Side-chain swaps in a minibinder against a Saccharopolyspora E2 component

The target is the dihydrolipoamide acyltransferase (E2) component of a Saccharopolyspora pyruvate/2-oxoglutarate dehydrogenase complex, or possibly one domain of it.

Target sequence: MTDLHFPWPRQDPHEPGVLARWLAADGAPVRSGTAVAEVVTDGVRRTVRASASGTLWRQGAAGEHFAAGAVIGLIE

Starting binder sequence: PSPAERRRLQARARTLLEIIQNLIARLDYYRGLRAALTGEEDAEERARVTAIIEEIEANKGGRERKFDETLRELNA

Computed backbone of the complex, before any changes:
Amino acid sequence: MTDLHFPWPRQDPHEPGVLARWLAADGAPVRSGTAVAEVVTDGVRRTVRASASGTLWRQGAAGEHFAAGAVIGLIE
Amino acid sequence: PSPAERRRLQARARTLLEIIQNLIARLDYYRGLRAALTGEEDAEERARVTAIIEEIEANKGGRERKFDETLRELNA
Repeated sequence: MTDLHFPWPRQDPHEPGVLARWLAADGAPVRSGTAVAEVVTDGVRRTVRASASGTLWRQGAAGEHFAAGAVIGLIE
Repeated sequence: PSPAERRRLQARARTLLEIIQNLIARLDYYRGLRAALTGEEDAEERARVTAIIEEIEANKGGRERKFDETLRELNA
């Protein structure tokens, strides 16, 4: 079981970012390194990649704001 | 199931329940926010919150189905 984390912003670590969209379906198999979500931090669109292989369980919803390091999903 | 398989399924069920409880708490939060958005001036924000609620509801449904599947495997 591996947590999927919202990445660190490059400039202001205190400003929350937004989960822009999911690229992998809820409950889908993913491989380590696969792009699973897009986020926007400091006006920059960034890709979140799977940190492990397994089944992706979405926790966050598109449009929600998250601090750096927050859990936005799980891989098991 | 074997003893090892049973332990794995039980751990999965516990993790899925924690995930579902988090989704329920966030649904309660956003439903409360939406309930306060009663005016026409709030229509755009009400729509944004509604979209978040709908995505969380869909994710919760997926986790609940997986939880039910896990319980069925434990009882097989």

All structures and outcomes here come from computational prediction and scoring, with no experiment to confirm them.

Candidate 1 is I19M, in the binder's first helix. It is predicted to bind better than the start and becomes the best design so far. Isoleucine rests against the target's L74 alone, whereas methionine also reaches W57 and Q59, and its backbone hydrogen bonds to Q59. Elsewhere, binder L23 and R63 gain contacts with target Q59, and binder N59 meets target D26. A longer, flexible hydrophobic side chain seems to cover this patch more fully.

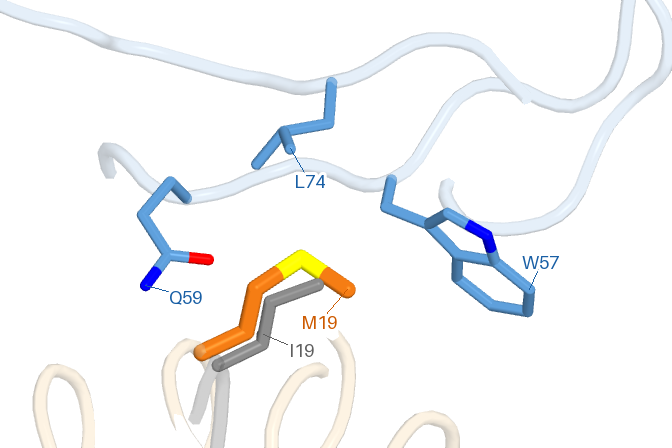
I19M beside target W57, Q59 and L74, with the old side chain in gray, the new one in orange and target residues in blue. Throughout, dashed lines are the polar contacts of just the one model drawn; only those that persist from model to model count as bonds in the text.

Candidate 2, R26L in the first helix, is predicted to bind far worse than the best design so far. Arginine forms a salt bridge with target E64 and a hydrogen bond to the backbone of target Q59. Leucine can make neither, and the binder adopts another pose, with L26 against target P16, H65, F66 and A67. The arginine's polar contacts probably help set the binder's orientation.

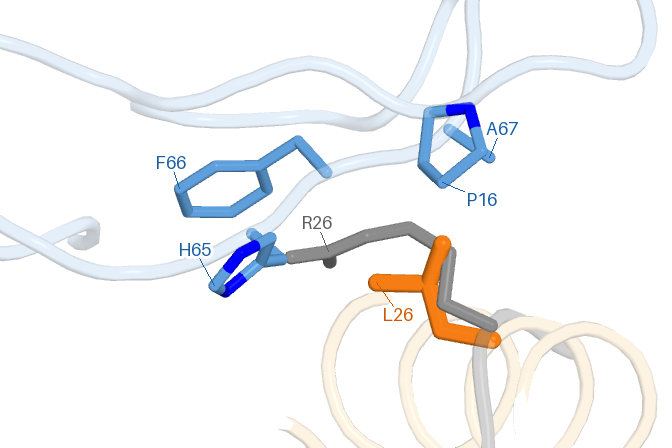
R26L with target P16, H65, F66 and A67, the earlier binder superposed on this candidate's pose.

Candidate 3 combines L23F+E55A+K66A across both helices. The modelled interaction gets stronger, and all three swaps are carried forward. Binder F23 lies against target Q59 as leucine does, and A66 keeps the lysine's contact with target W57. Binder A55 only grazes target A61, giving up the glutamate's salt bridge to R58 and its hydrogen bond to the A62 backbone. Those polar contacts appear dispensable here, though the gain cannot be assigned to any one swap.

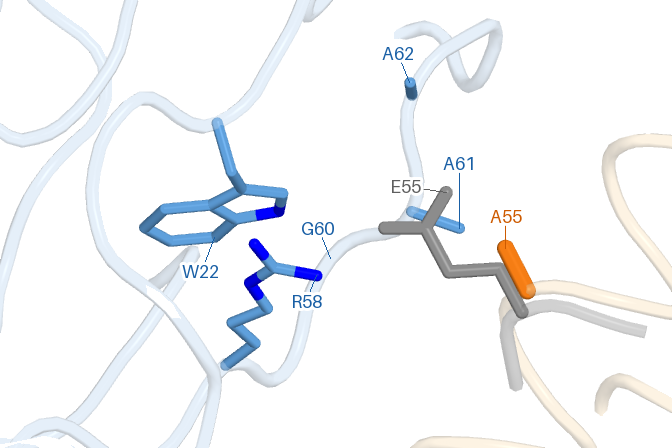
E55A with target W22, R58, G60, A61 and A62.

Candidate 4 makes D42Q+N59H+R63F in the second helix and is far inferior by the score. Beforehand, binder D42 has no consistent partner, N59 touches target D26 and R58, and R63 forms a salt bridge with target D26, lies on W57 and hydrogen bonds to Q59 and the R58 backbone. Afterwards the binder cannot be placed reliably. Losing so well connected an arginine is a plausible cause, but this candidate does not isolate it.

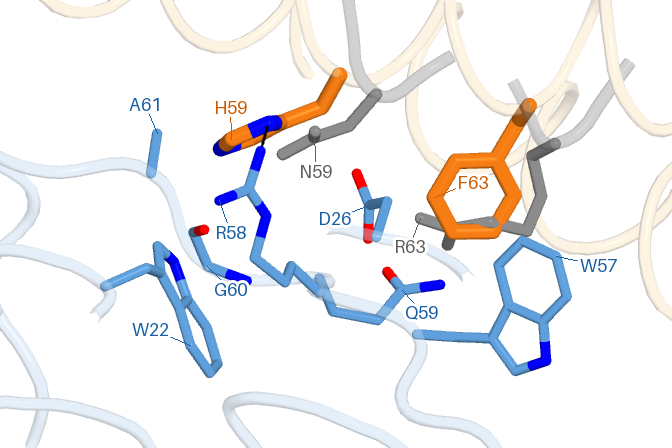
R63F and N59H among target W22, D26, W57, R58, Q59, G60 and A61.

Candidate 5, F23N, is predicted to be strongly deleterious. Phenylalanine leans on target Q59, while asparagine finds no lasting contact. Binder M19 also loses its hold on Q59, and R12 loses its salt bridge to target E76. New contacts from binder T15 to target W57 and E76, and from binder R26 to target G60, do not compensate. Nonpolar bulk at position 23, whether leucine or phenylalanine, probably helps seat the first helix.

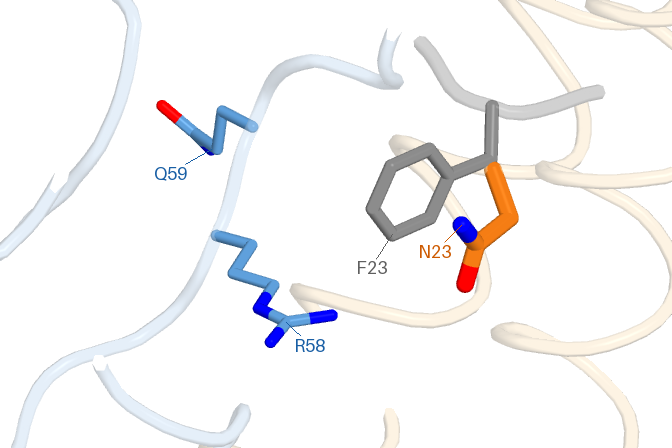
F23N next to target R58 and Q59.

Candidate 6, I56M in the second helix, is expected to be a much weaker binder. Isoleucine only brushes target A61 and E64, yet with methionine the prediction settles on no trustworthy arrangement. Such light contacts do not explain a loss this large.

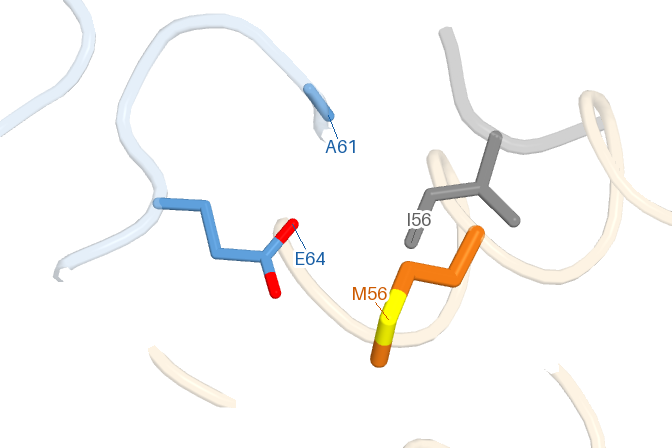
I56M with target A61 and E64.

Candidate 7 is R63F alone, and the modelled interaction gets much weaker. Phenylalanine lies against target W57, R58 and Q59, but cannot reproduce the arginine's salt bridge to D26 or its hydrogen bonds. Binder M19 also loses its contact with target W57 and its backbone hydrogen bond to Q59. Binder I56 gains packing on target E64 and N59 a hydrogen bond to the target's G60 backbone, apparently too little to replace the arginine's polar network.

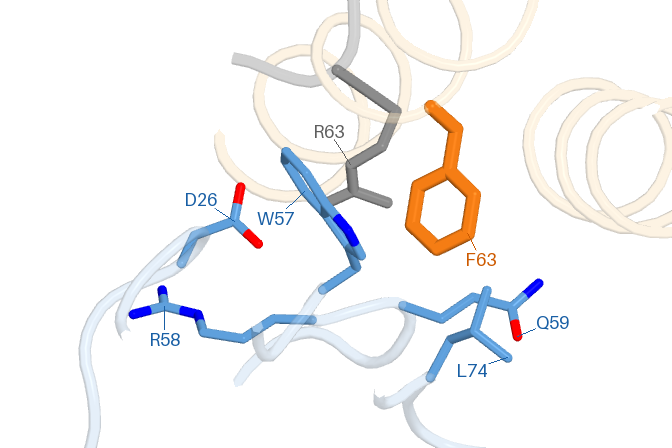
R63F with target D26, W57, R58, Q59 and L74.

Candidate 8, Q10R+R63F+E69D, is predicted to bind far worse. Binder positions 10 and 69 have no regular contact with the target before or after. F63 touches target W57 and R58 without the arginine's polar bonds, and binder M19 again leaves W57. New contacts from binder R12 and N59 bring no rescue. Since R63F alone gives a large loss, it is probably enough to account for this one.

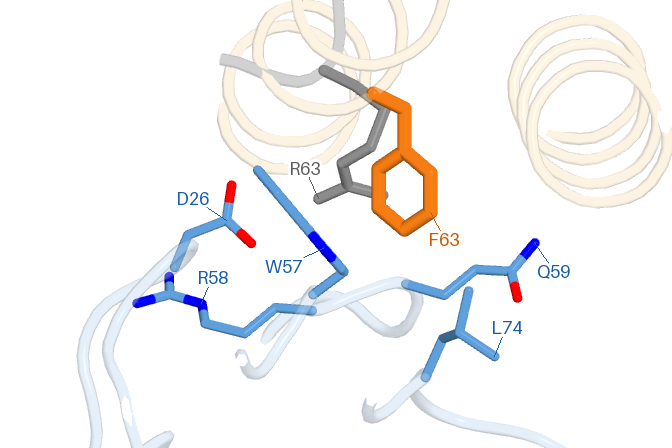
The R63F swap of this candidate, with target D26, W57, R58, Q59 and L74.

Candidate 9 is R63D, which is far inferior by the score. The salt bridge to target D26 gives way to a pair of nearby negative charges, and the arginine's contacts with target W57, R58 and Q59 disappear. Binder M19 loses its backbone hydrogen bond too. Repulsion likely adds to the cost, but neutral phenylalanine also fares badly, so the shared problem seems to be the missing arginine.

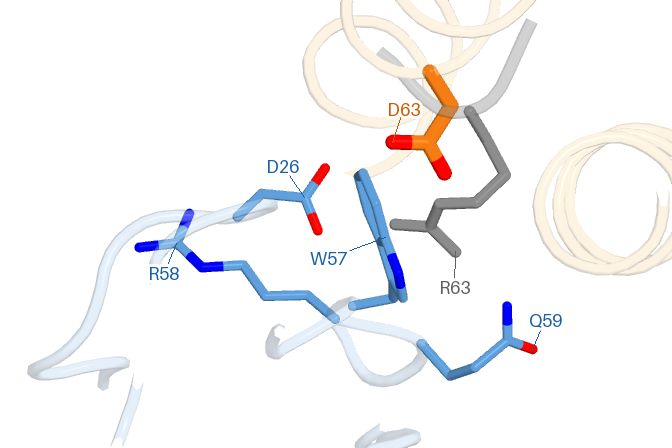
R63D with target D26, W57, R58 and Q59.

Candidate 10, N22S in the first helix, is predicted to bind worse. Serine hydrogen bonds to target Q59 as asparagine does, but the bonds to Q59 from binder R63 and the M19 backbone are lost. The shorter side chain may hold the glutamine in a position less suited to its other partners.

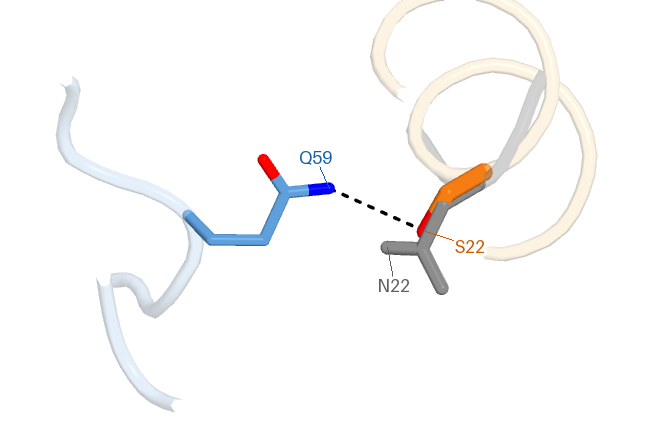
N22S beside target Q59.

Candidate 11, M19Q, is expected to be a far weaker binder. Methionine spans target W57, Q59 and L74, while glutamine only skims the latter two. The binder shifts, and its A66 comes away from target W57. The two side chains are similar in length, which suggests that this patch needs nonpolar character, something the original isoleucine also offers.

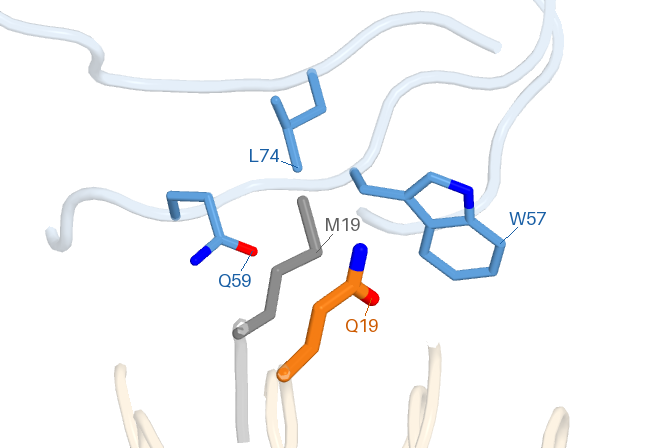
M19Q with target W57, Q59 and L74.

Candidate 12 carries Y30E+I56T+N59S and is predicted to be highly deleterious. In the best design so far, binder Y30 packs against and hydrogen bonds to target E64, I56 sits lightly by target A61 and E64, and N59 meets target D26 and R58. The candidate's placement is too uncertain for new contacts to be read. A glutamate facing E64 could be repelled, but its effect cannot be separated from the other swaps.

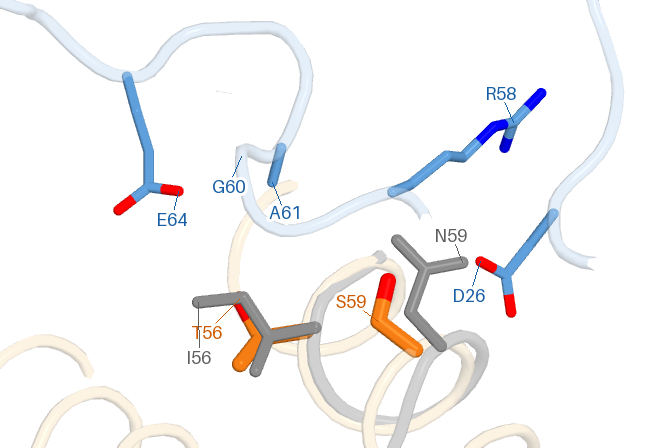
N59S and I56T, superposed on the earlier design's pose, with target D26, R58, G60, A61 and E64.

Candidate 13 is I56R, and the modelled interaction gets weaker. In place of isoleucine's glancing contacts, arginine makes a salt bridge with target E64 and a hydrogen bond to the target's Q59 backbone. These are already the partners of binder R26, which loses its own bond to that backbone. The new arginine appears to compete with the existing one, so its attractive contacts bring no net gain.

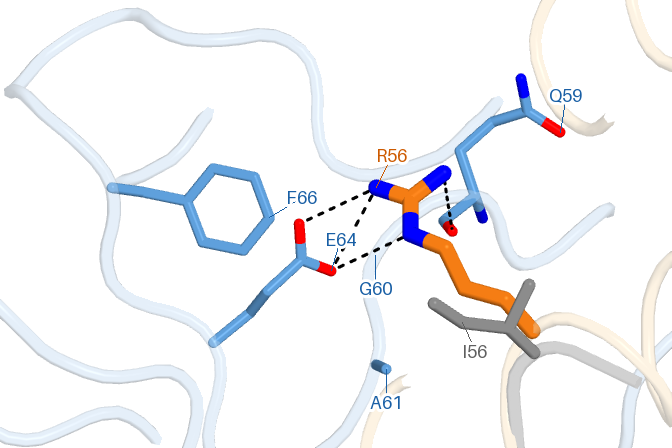
I56R with target Q59, G60, A61, E64 and F66.

Candidate 14, L16F in the first helix, is superior by the score and becomes the best design so far. Leucine has no persistent contact, whereas phenylalanine reaches target M1 and W57. The hydrogen bonds to target Q59 from binder R63 and the M19 backbone drop out. The larger ring probably extends the hydrophobic contact around the tryptophan enough to outweigh them.

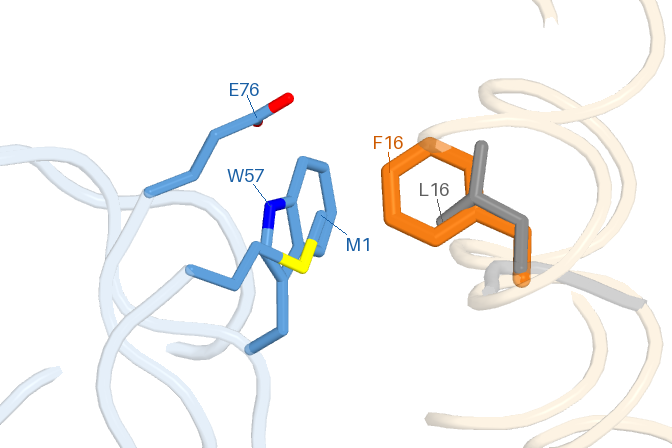
L16F with target M1, W57 and E76.

Candidate 15, R12L+M19L+I52N, is predicted to bind much worse than this new reference. Binder L12 still touches target E76 but has no charge for the salt bridge. L19 keeps target Q59 and L74 and regains the backbone hydrogen bond, yet misses W57. N52 only skirts the target loop from A61 to E64, where isoleucine fits against G63 and E64. Binder F16 also loses target M1. Each swap removes something, so the cost may be shared.

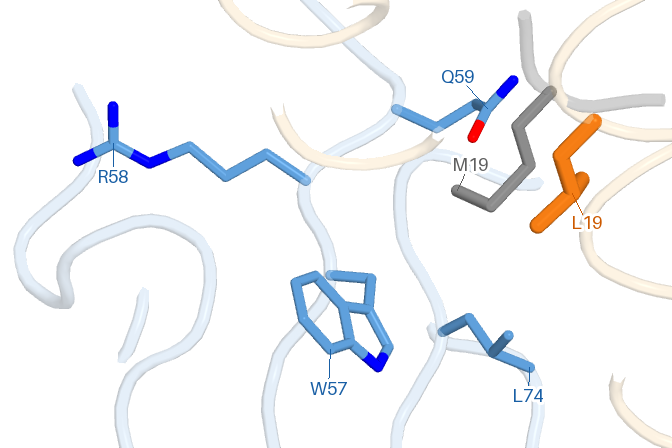
M19L with target W57, R58, Q59 and L74.

Candidate 16 combines N22S+I52V+R63F and is expected to be a much weaker binder. Binder S22 keeps a hydrogen bond to target Q59 but not the asparagine's packing, V52 retains target G63 and E64, and F63 rests on target W57 and R58 with no salt bridge to D26. Binder Y30 loses its hydrogen bond to target E64, and M19 leaves target W57. N22S and R63F are each unfavorable alone, so little can be concluded about valine.

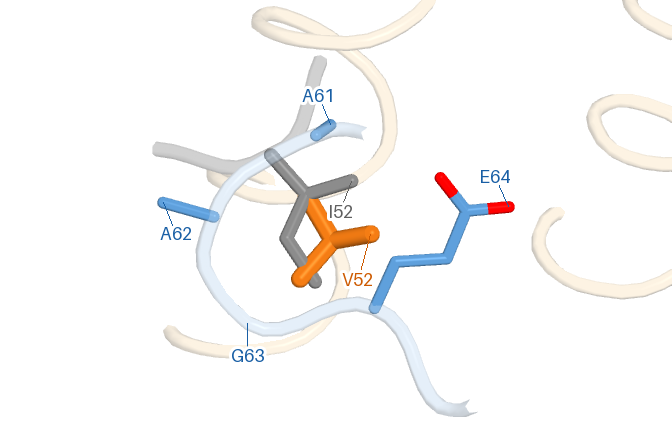
I52V with target A61, A62, G63 and E64.

Candidate 17, N59H in the second helix, is predicted to be about neutral and is not kept. Histidine maintains the contact with target R58 and drops the one with D26, which therefore seems to matter little. This tolerance, although seen with binder F16 present, points further toward R63F as the main liability in candidate 4.

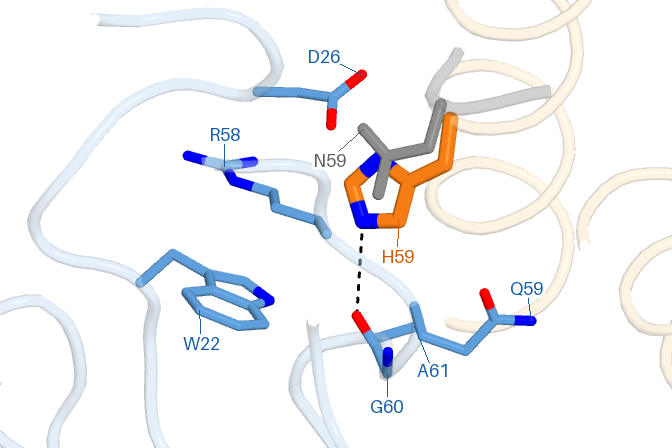
N59H among target W22, D26, R58, Q59, G60 and A61.

Candidate 18 applies R63F to the design containing F16. It is predicted to be strongly deleterious. F63 keeps only the contact with target W57, losing the salt bridge to D26 and the hydrogen bond to the R58 backbone. Binder N59 takes up a bond to that backbone but leaves D26, and M19 again loses target W57. The extra packing from F16 evidently does not make the arginine expendable.

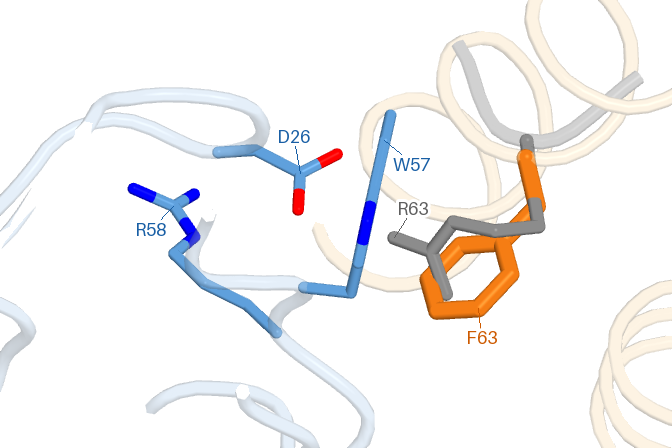
R63F with target D26, W57 and R58.

The best design overall is candidate 14, which carries L16F+I19M+L23F+E55A+K66A relative to the start. It is predicted to bind far better than the starting design, and its interface is modelled with confidence.

Final binder sequence: PSPAERRRLQARARTFLEMIQNFIARLDYYRGLRAALTGEEDAEERARVTAIIEAIEANKGGRERAFDETLRELNA

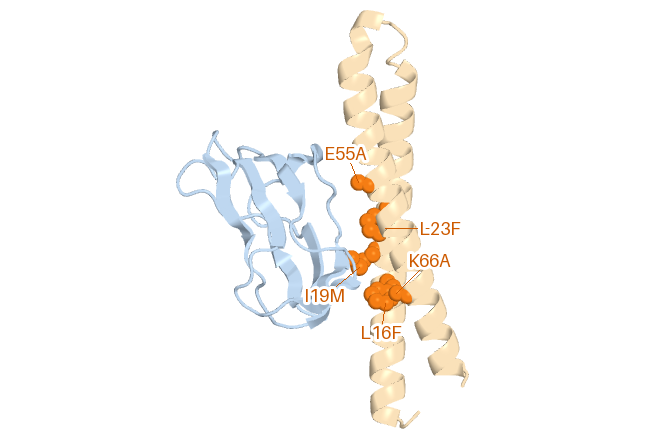
The whole final complex, with the target in pale blue, the binder in pale orange and side chains that differ from the start as orange spheres.

The predictions favor a binder that covers the target's W57, L74 and M1 with nonpolar side chains and surrounds its Q59. On the first helix, this means phenylalanine at 16, methionine at 19, a bulky hydrophobic residue such as phenylalanine at 23, and asparagine in preference to serine at 22. Binder arginines anchor this patch, each pairing an acidic side chain with a backbone hydrogen bond: R26 engages target E64 and Q59, and R63 engages target D26 and R58 while lying on W57.

Binder R12 at target E76, Y30 at target E64, and I52 at target G63 and E64 also look worth keeping, though they are changed only in combinations. There is more freedom at binder position 59, which accepts histidine, and at 55 and 66, which accept alanine alongside F23. The predictions disfavor replacing either anchoring arginine, placing an acid next to target D26, putting polar amides at binder 19 or 23, and exchanging binder I56 for the longer methionine or arginine.